User: The target is a LytTR family transcriptional regulator from Bacteroidota, possibly just one domain: MKVFEDDILYIESLKDYVRIHTSKRIFVTKFQIGEIEKILTQEDFIRIHKSYIVNSNMITSYNAQEIEIDDISLPLGRSYKIIVERKLKG

The starting design is a 64-residue minibinder: MSEEKEQERRDFYILVNFFIRIFKEFKKEGYSDEEIKAKIKEMVLGNDEIMEKAVNEVFKIMLQ

Predicted structure:
Amino acid sequence: MKVFEDDILYIESLKDYVRIHTSKRIFVTKFQIGEIEKILTQEDFIRIHKSYIVNSNMITSYNAQEIEIDDISLPLGRSYKIIVERKLKG
Amino acid sequence: MSEEKEQERRDFYILVNFFIRIFKEFKKEGYSDEEIKAKIKEMVLGNDEIMEKAVNEVFKIMLQ
């Protein structure tokens, strides 16, 4: 069942906790973004920045500097550009 | 009427699936069930009733 990925837009790291941004609300949990990355990158989630993981199914546009989800622009980190470009093209 | 109840069920379901993935990843890293339970409990911020219910449901599912 994959309905639930449709509701998560992106995950934001705030040091000792993360904000899980969904279409309706934000959930906050005490967790490290690097551990979440391991869990979610076997799905359609892509780490685009030291502070952001995005749901690739929700990306509306992207360029060399930013990933957009509807009206939300998130920075594409310098060290993530090659990996993200490969995931988005492939 | 029941719109708030539907949203709570949707929120619960999102959190259950999220924490199931976390539980499975900790299992792959070699943590025991009791260690995973403690780690996930630490992730729940105080006063988040829906998250607490979701985490308890995950333990019910994964430890059975």

How does it sit on the target?

Advisor: The predictions give it no reliable placement. Every structure, gain, loss and neutral effect here is a computational estimate, not a measurement.

User: How would you describe the impact of D11Q with E25I on binding?

Advisor: Negligible, the predictions suggest. Two acids in the binder's first helix become neutral, but it still has no defined pose. The starting design remains the current lead.

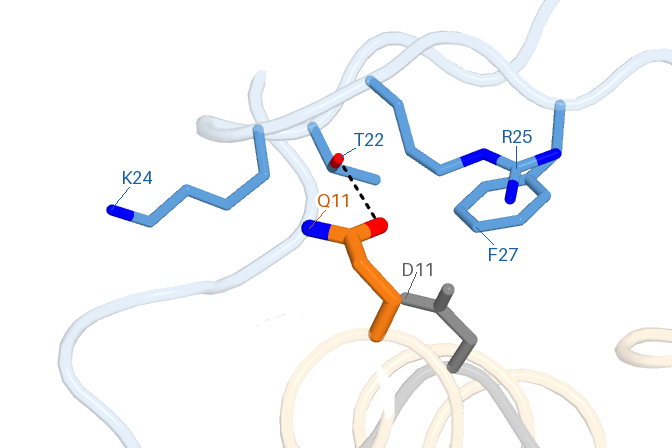
D11Q is shown with the old side chain gray, the new one orange, and target residues Thr22, Lys24, Arg25 and Phe27 blue. Dashes in these pictures mark polar contacts in a single prediction; the text follows the consensus of the predictions, so the two can differ.

User: Does Q7E with N17K give better affinity?

Advisor: Yes, better predicted affinity. A pose emerges, with the first helix setting Glu7 against target Lys24 and Lys17 in a salt bridge with target Asp7. Complementary charges may explain it, though neither mutation is isolated. Both carry forward.

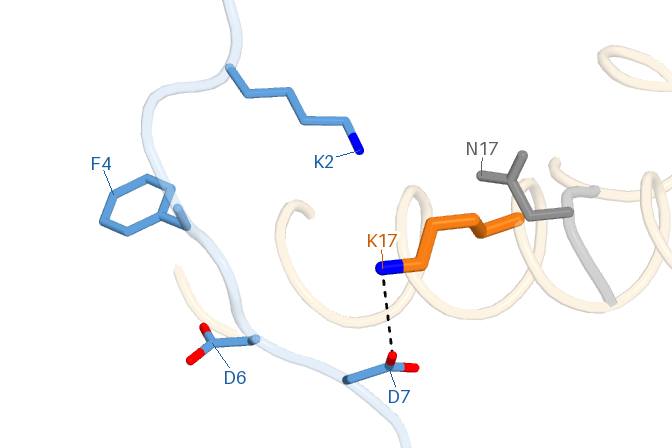
N17K is shown with target Lys2, Phe4, Asp6 and Asp7.

User: Would adding E25Y cost it grip?

Advisor: No, its modelled grip tightens. Glu25 touches only target Ile39, whereas Tyr25 also reaches target Lys38. The broad ring probably covers that helix's hydrocarbon surface better. This becomes the current lead.

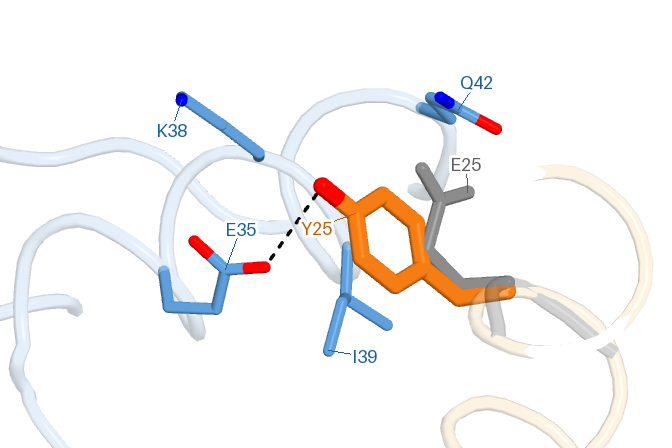
E25Y is shown with target Glu35, Lys38, Ile39 and Gln42.

User: What is the impact of L45F?

Advisor: Negative, as predicted binding goes. This binder loop residue keeps target Val28 and Lys30 and adds Thr29, while binder Asp48 gains a salt bridge with target Arg25. These contacts don't explain the decline. Leu45 stays.

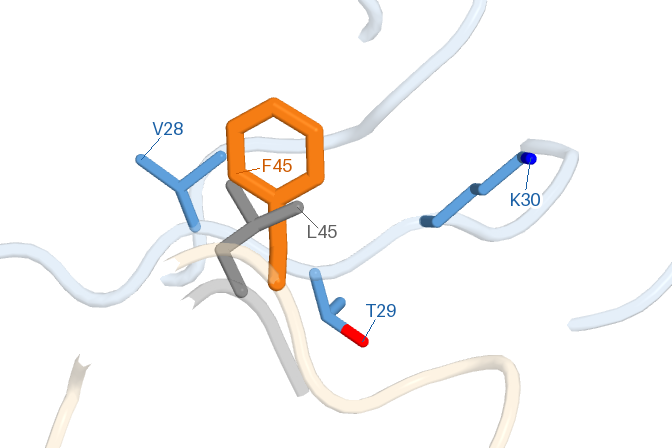
L45F is shown with target Val28, Thr29 and Lys30.

User: Does M43A improve on the current lead's affinity?

Advisor: Yes, computed affinity rises. In the binder's second helix, Ala43 keeps methionine's backbone hydrogen bond with target Lys30 and contact with Phe31, loses the bond to Thr29, and rests against Lys30. Binder Arg21 and Asp48 gain salt bridges with target Glu43 and Arg25. Less bulk may let the binder settle better. Ala43 is kept.

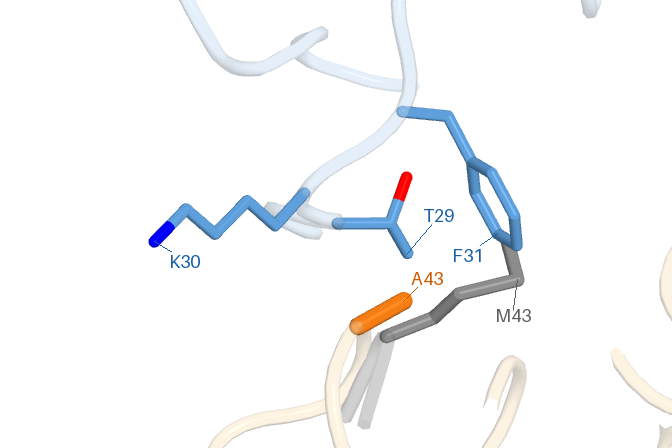
M43A is shown with target Thr29, Lys30 and Phe31.

User: Would a variant with I22V and D48E lose grip?

Advisor: No, it is expected to hold tighter. Val22 retains target Phe31 and Ile39, and Glu48, in a binder loop, retains the salt bridge with target Arg25 and contact with Phe27. Binder Ala43 regains the backbone bond to target Thr29, suggesting a subtly better fit. Both mutations join the current lead.

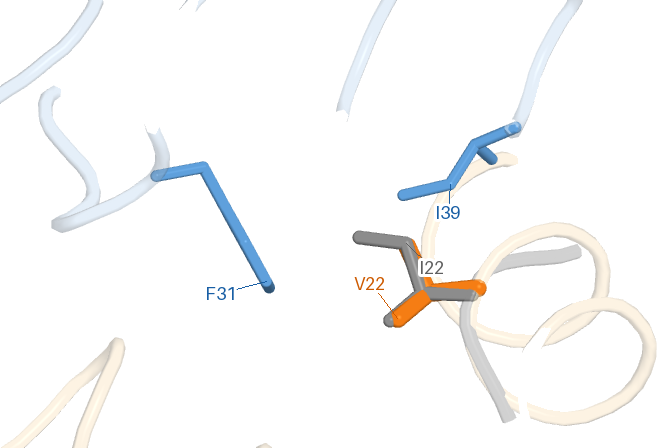
I22V is shown with target Phe31 and Ile39.

User: How do D11A and E48A together affect binding?

Advisor: Negatively, by prediction. Ala11 still touches target Phe27 but loses aspartate's hydrogen bond to Thr22, and Ala48 gives up target Arg25 and Phe27. Either loss could matter. Both acids stay.

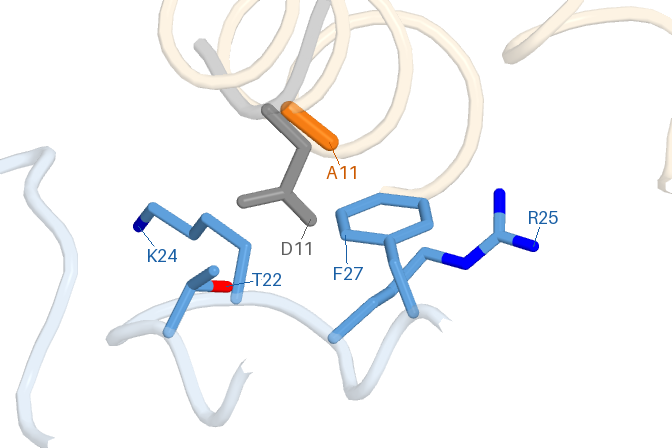
D11A is shown with target Thr22, Lys24, Arg25 and Phe27.

User: Does F19R give better affinity?

Advisor: No, far poorer predicted affinity. Phe19, in the first helix, only grazes target Thr29 and Phe31, yet with arginine the binder has no dependable pose. A charge is probably unwelcome beside that uncharged patch. The current lead stands.

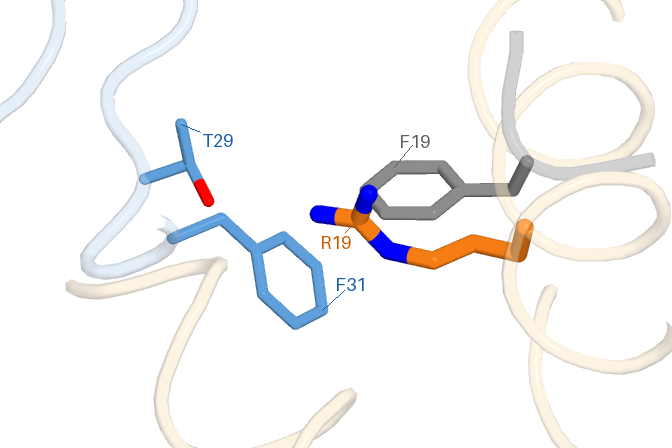
F19R is shown with target Thr29 and Phe31.

User: Would L15I with K17R loosen its grip?

Advisor: Yes, the modelled grip loosens. Ile15 touches target Phe27 as leucine does, but Arg17 leaves target Asp7 for a hydrogen bond to Phe4's backbone. Binder Arg21 also loses its bridge to that aspartate. The broken charge pairs may be responsible, and neither mutation is kept.

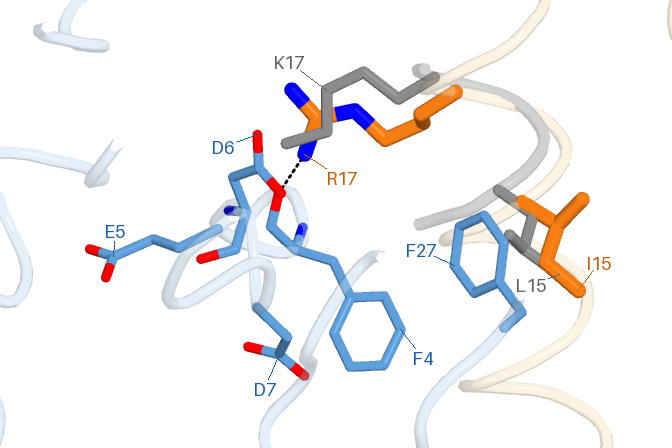
K17R and L15I are shown with target Phe4, Glu5, Asp6, Asp7 and Phe27.

User: What impact does E7D have?

Advisor: A negligible one is expected. The shorter Asp7 on the binder still touches target Lys24 but loses the salt bridge, so that bridge seems dispensable. Glu7 stays.

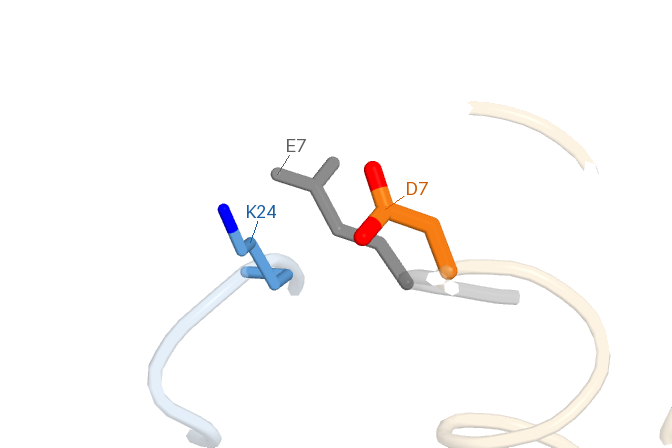
E7D is shown with target Lys24.

User: Does K28A raise affinity?

Advisor: No, computed affinity is about equal. Lys28, in the first helix, merely brushes target Gln42, and alanine makes no lasting contact, so there seems little to lose. The current lead is unchanged.

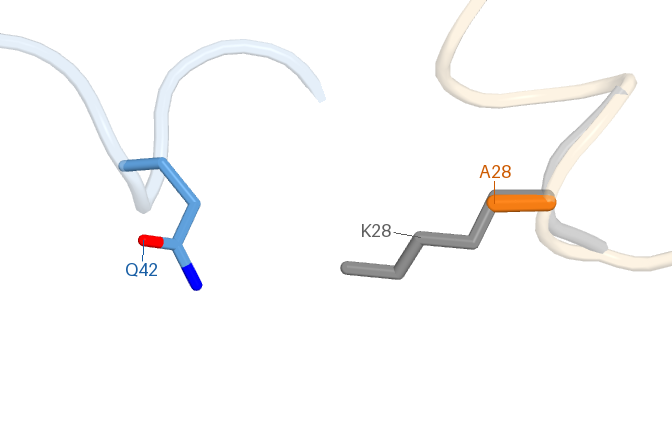
K28A is shown with target Gln42.

User: Would a variant with I14M and M51W lose grip?

Advisor: Yes, its predicted grip loosens greatly. The pose shifts, and binder residue 14 trades target Asp6, Asp7 and Thr22 for Lys2, Val3 and Phe4. Trp51, in the third helix, retains target Phe27, but binder Asp11 and Leu15 lose it. The new side chains may not fit the earlier arrangement. Both are dropped.

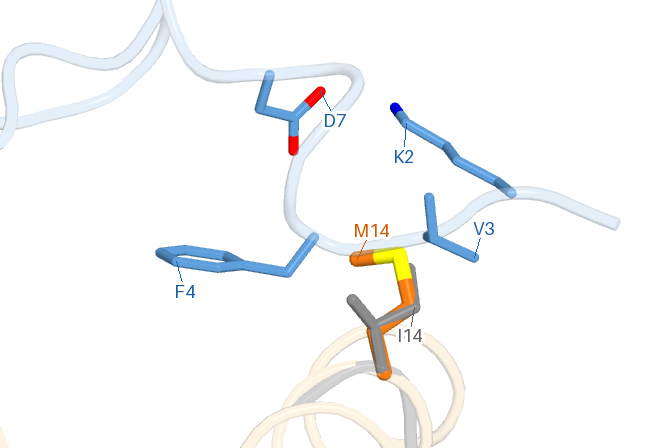
I14M is shown with target Lys2, Val3, Phe4 and Asp7, with the old binder laid onto the new pose.

User: How would you describe the impact of L15A with F18V?

Advisor: Strongly negative, the predictions say. In the current lead, Leu15 lies against target Phe27, and Phe18 against target Ile8, Ile20 and Ile36. Shrinking both leaves no reliable pose, probably by hollowing out the hydrophobic interface. Neither carries forward.

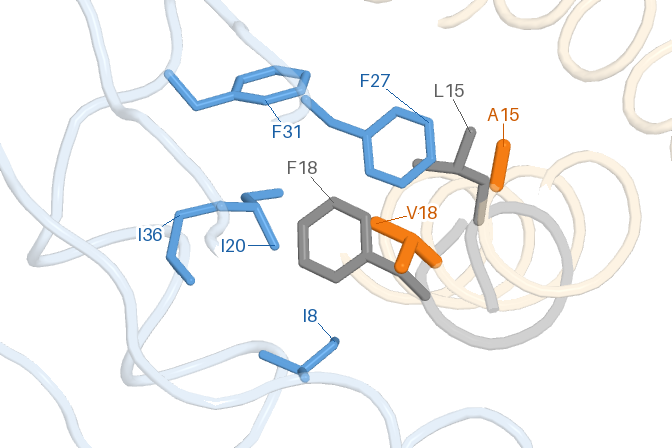
F18V and L15A are shown with target Ile8, Ile20, Phe27, Phe31 and Ile36.

User: Does F18Q with R21I give better affinity?

Advisor: No, much poorer modelled affinity, and no settled placement. Polar glutamine replaces the ring among the target's isoleucines, while Ile21 cannot form arginine's salt bridges with target Asp7 and Glu43. Either could be costly, and both are discarded.

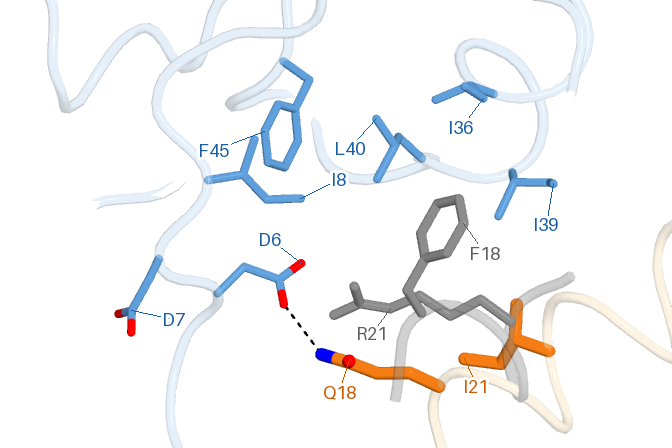
R21I and F18Q are shown with target Asp6, Asp7, Ile8, Ile36, Ile39, Leu40 and Phe45.

User: Would D11L with F18L weaken its grip?

Advisor: Yes, a looser grip is expected. Leu11 touches target Lys24, Arg25 and Phe27 but forfeits the hydrogen bond to Thr22. Leu18 keeps target Ile8 but loses Ile20 and Ile36, suggesting that it fills this patch less well. The current lead stands.

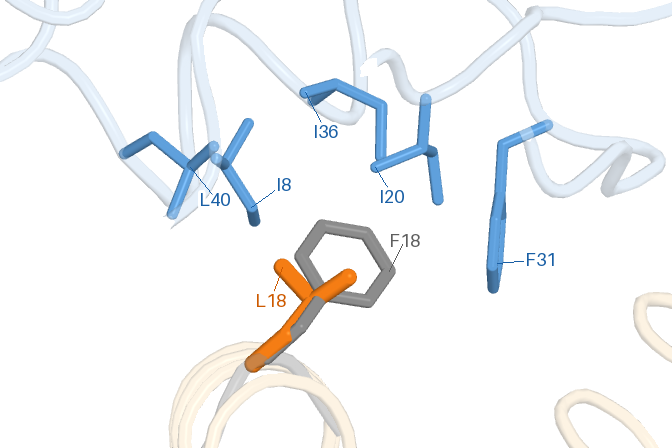
F18L is shown with target Ile8, Ile20, Phe31, Ile36 and Leu40.

User: How much does A43S affect binding?

Advisor: Negligibly, by prediction. Ser43 keeps alanine's contacts and adds a hydrogen bond to target Thr29, which may only repay the cost of taking its hydroxyl out of water. Ala43 stays.

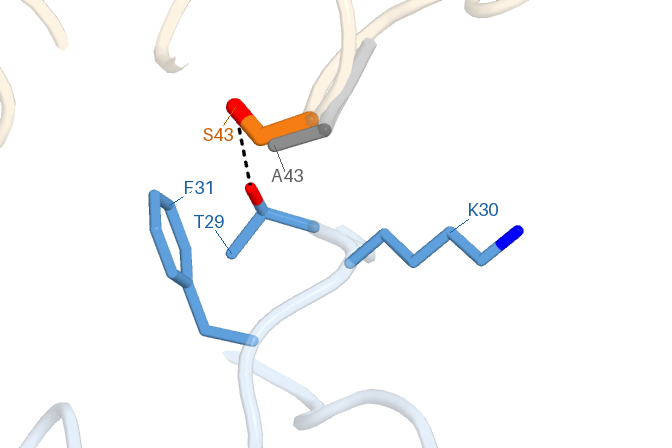
A43S is shown with target Thr29, Lys30 and Phe31.

User: Does F19W give better affinity than the current lead has?

Advisor: Yes, better computed affinity. Trp19 rests against target Thr29 and Phe31, which phenylalanine only skims, so the larger ring probably fills a gap. Binder Ile14 and Arg21 also gain target Ile8 and Phe45 respectively, though binder Ala43 loses target Phe31 and binder Met51 loses target Phe27. This becomes the current lead.

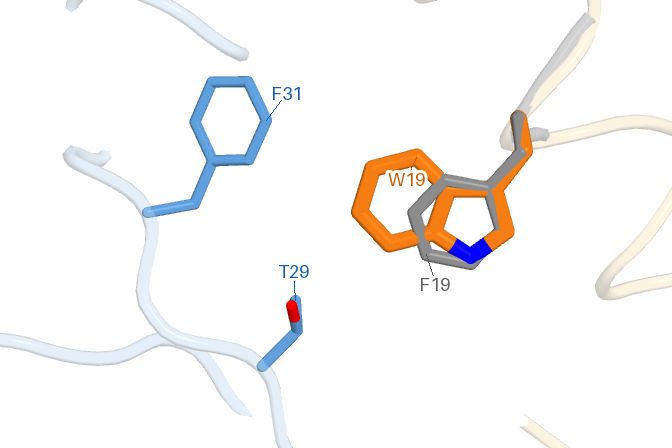
F19W is shown with target Thr29 and Phe31.

User: Would the E48I variant lose grip?

Advisor: Yes, its predicted grip loosens sharply. Glu48 pairs with target Arg25 and leans on Phe27, whereas the isoleucine variant has no trustworthy pose. The acid likely anchors this binder loop, and it stays.

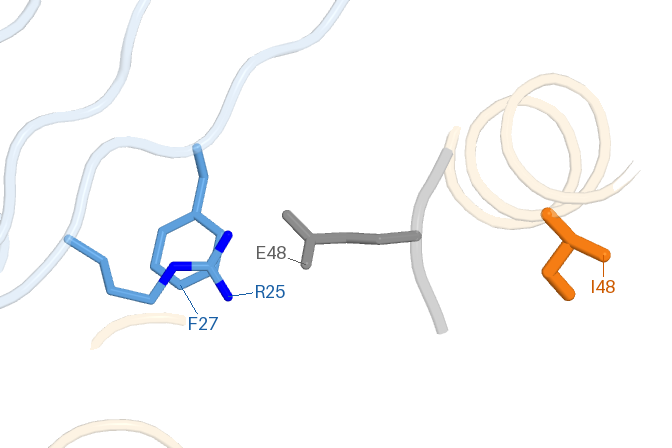
E48I is shown with target Arg25 and Phe27, with the variant laid onto the earlier design's pose.

User: Which design comes out best overall?

Advisor: The one carrying Q7E, N17K, F19W, I22V, E25Y, M43A and D48E: MSEEKEEERRDFYILVKFWIRVFKYFKKEGYSDEEIKAKIKEAVLGNEEIMEKAVNEVFKIMLQ

It is predicted to bind far better than the start, with a confidently modelled interface.

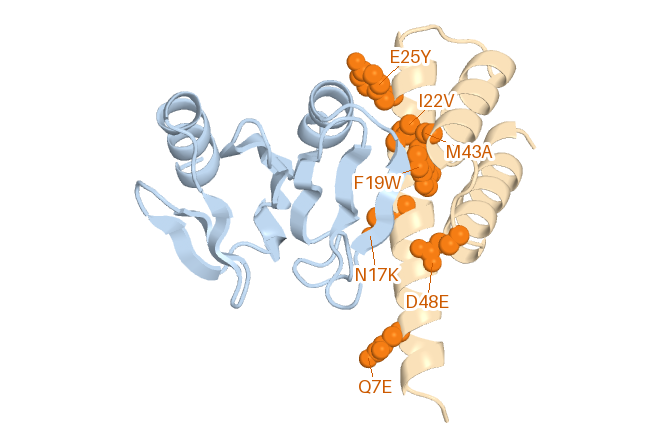
The final complex is shown with the target pale blue, the binder pale orange, and side chains that differ from the start as orange spheres.

User: What does this target want from a binder?

Advisor: The predictions favor a hydrophobic face on the first helix. Binder Phe18 meets target Ile8, Ile20, Ile36 and Leu40. Large aromatics at binder positions 19 and 25 cover the target's Thr29 and Phe31 patch and its Lys38 and Ile39 patch. Binder Leu15 adds contact with target Phe27, and binder Val22 with target Phe31 and Ile39.

Around that face, they favor matched polar groups: binder Lys17 and Arg21 at target Asp7, with Arg21 also reaching target Glu43, binder Glu48 at target Arg25, and binder Asp11 at target Thr22. Binder position 43 does best small, as alanine or serine, with its backbone bonded to the target's strand.

They disfavor arginine at binder position 19, phenylalanine at 45 and losing the acid at 48. Variants that replace Phe18, or combine I14M with M51W or L15I with K17R, also fare worse, though that evidence comes only from paired mutations.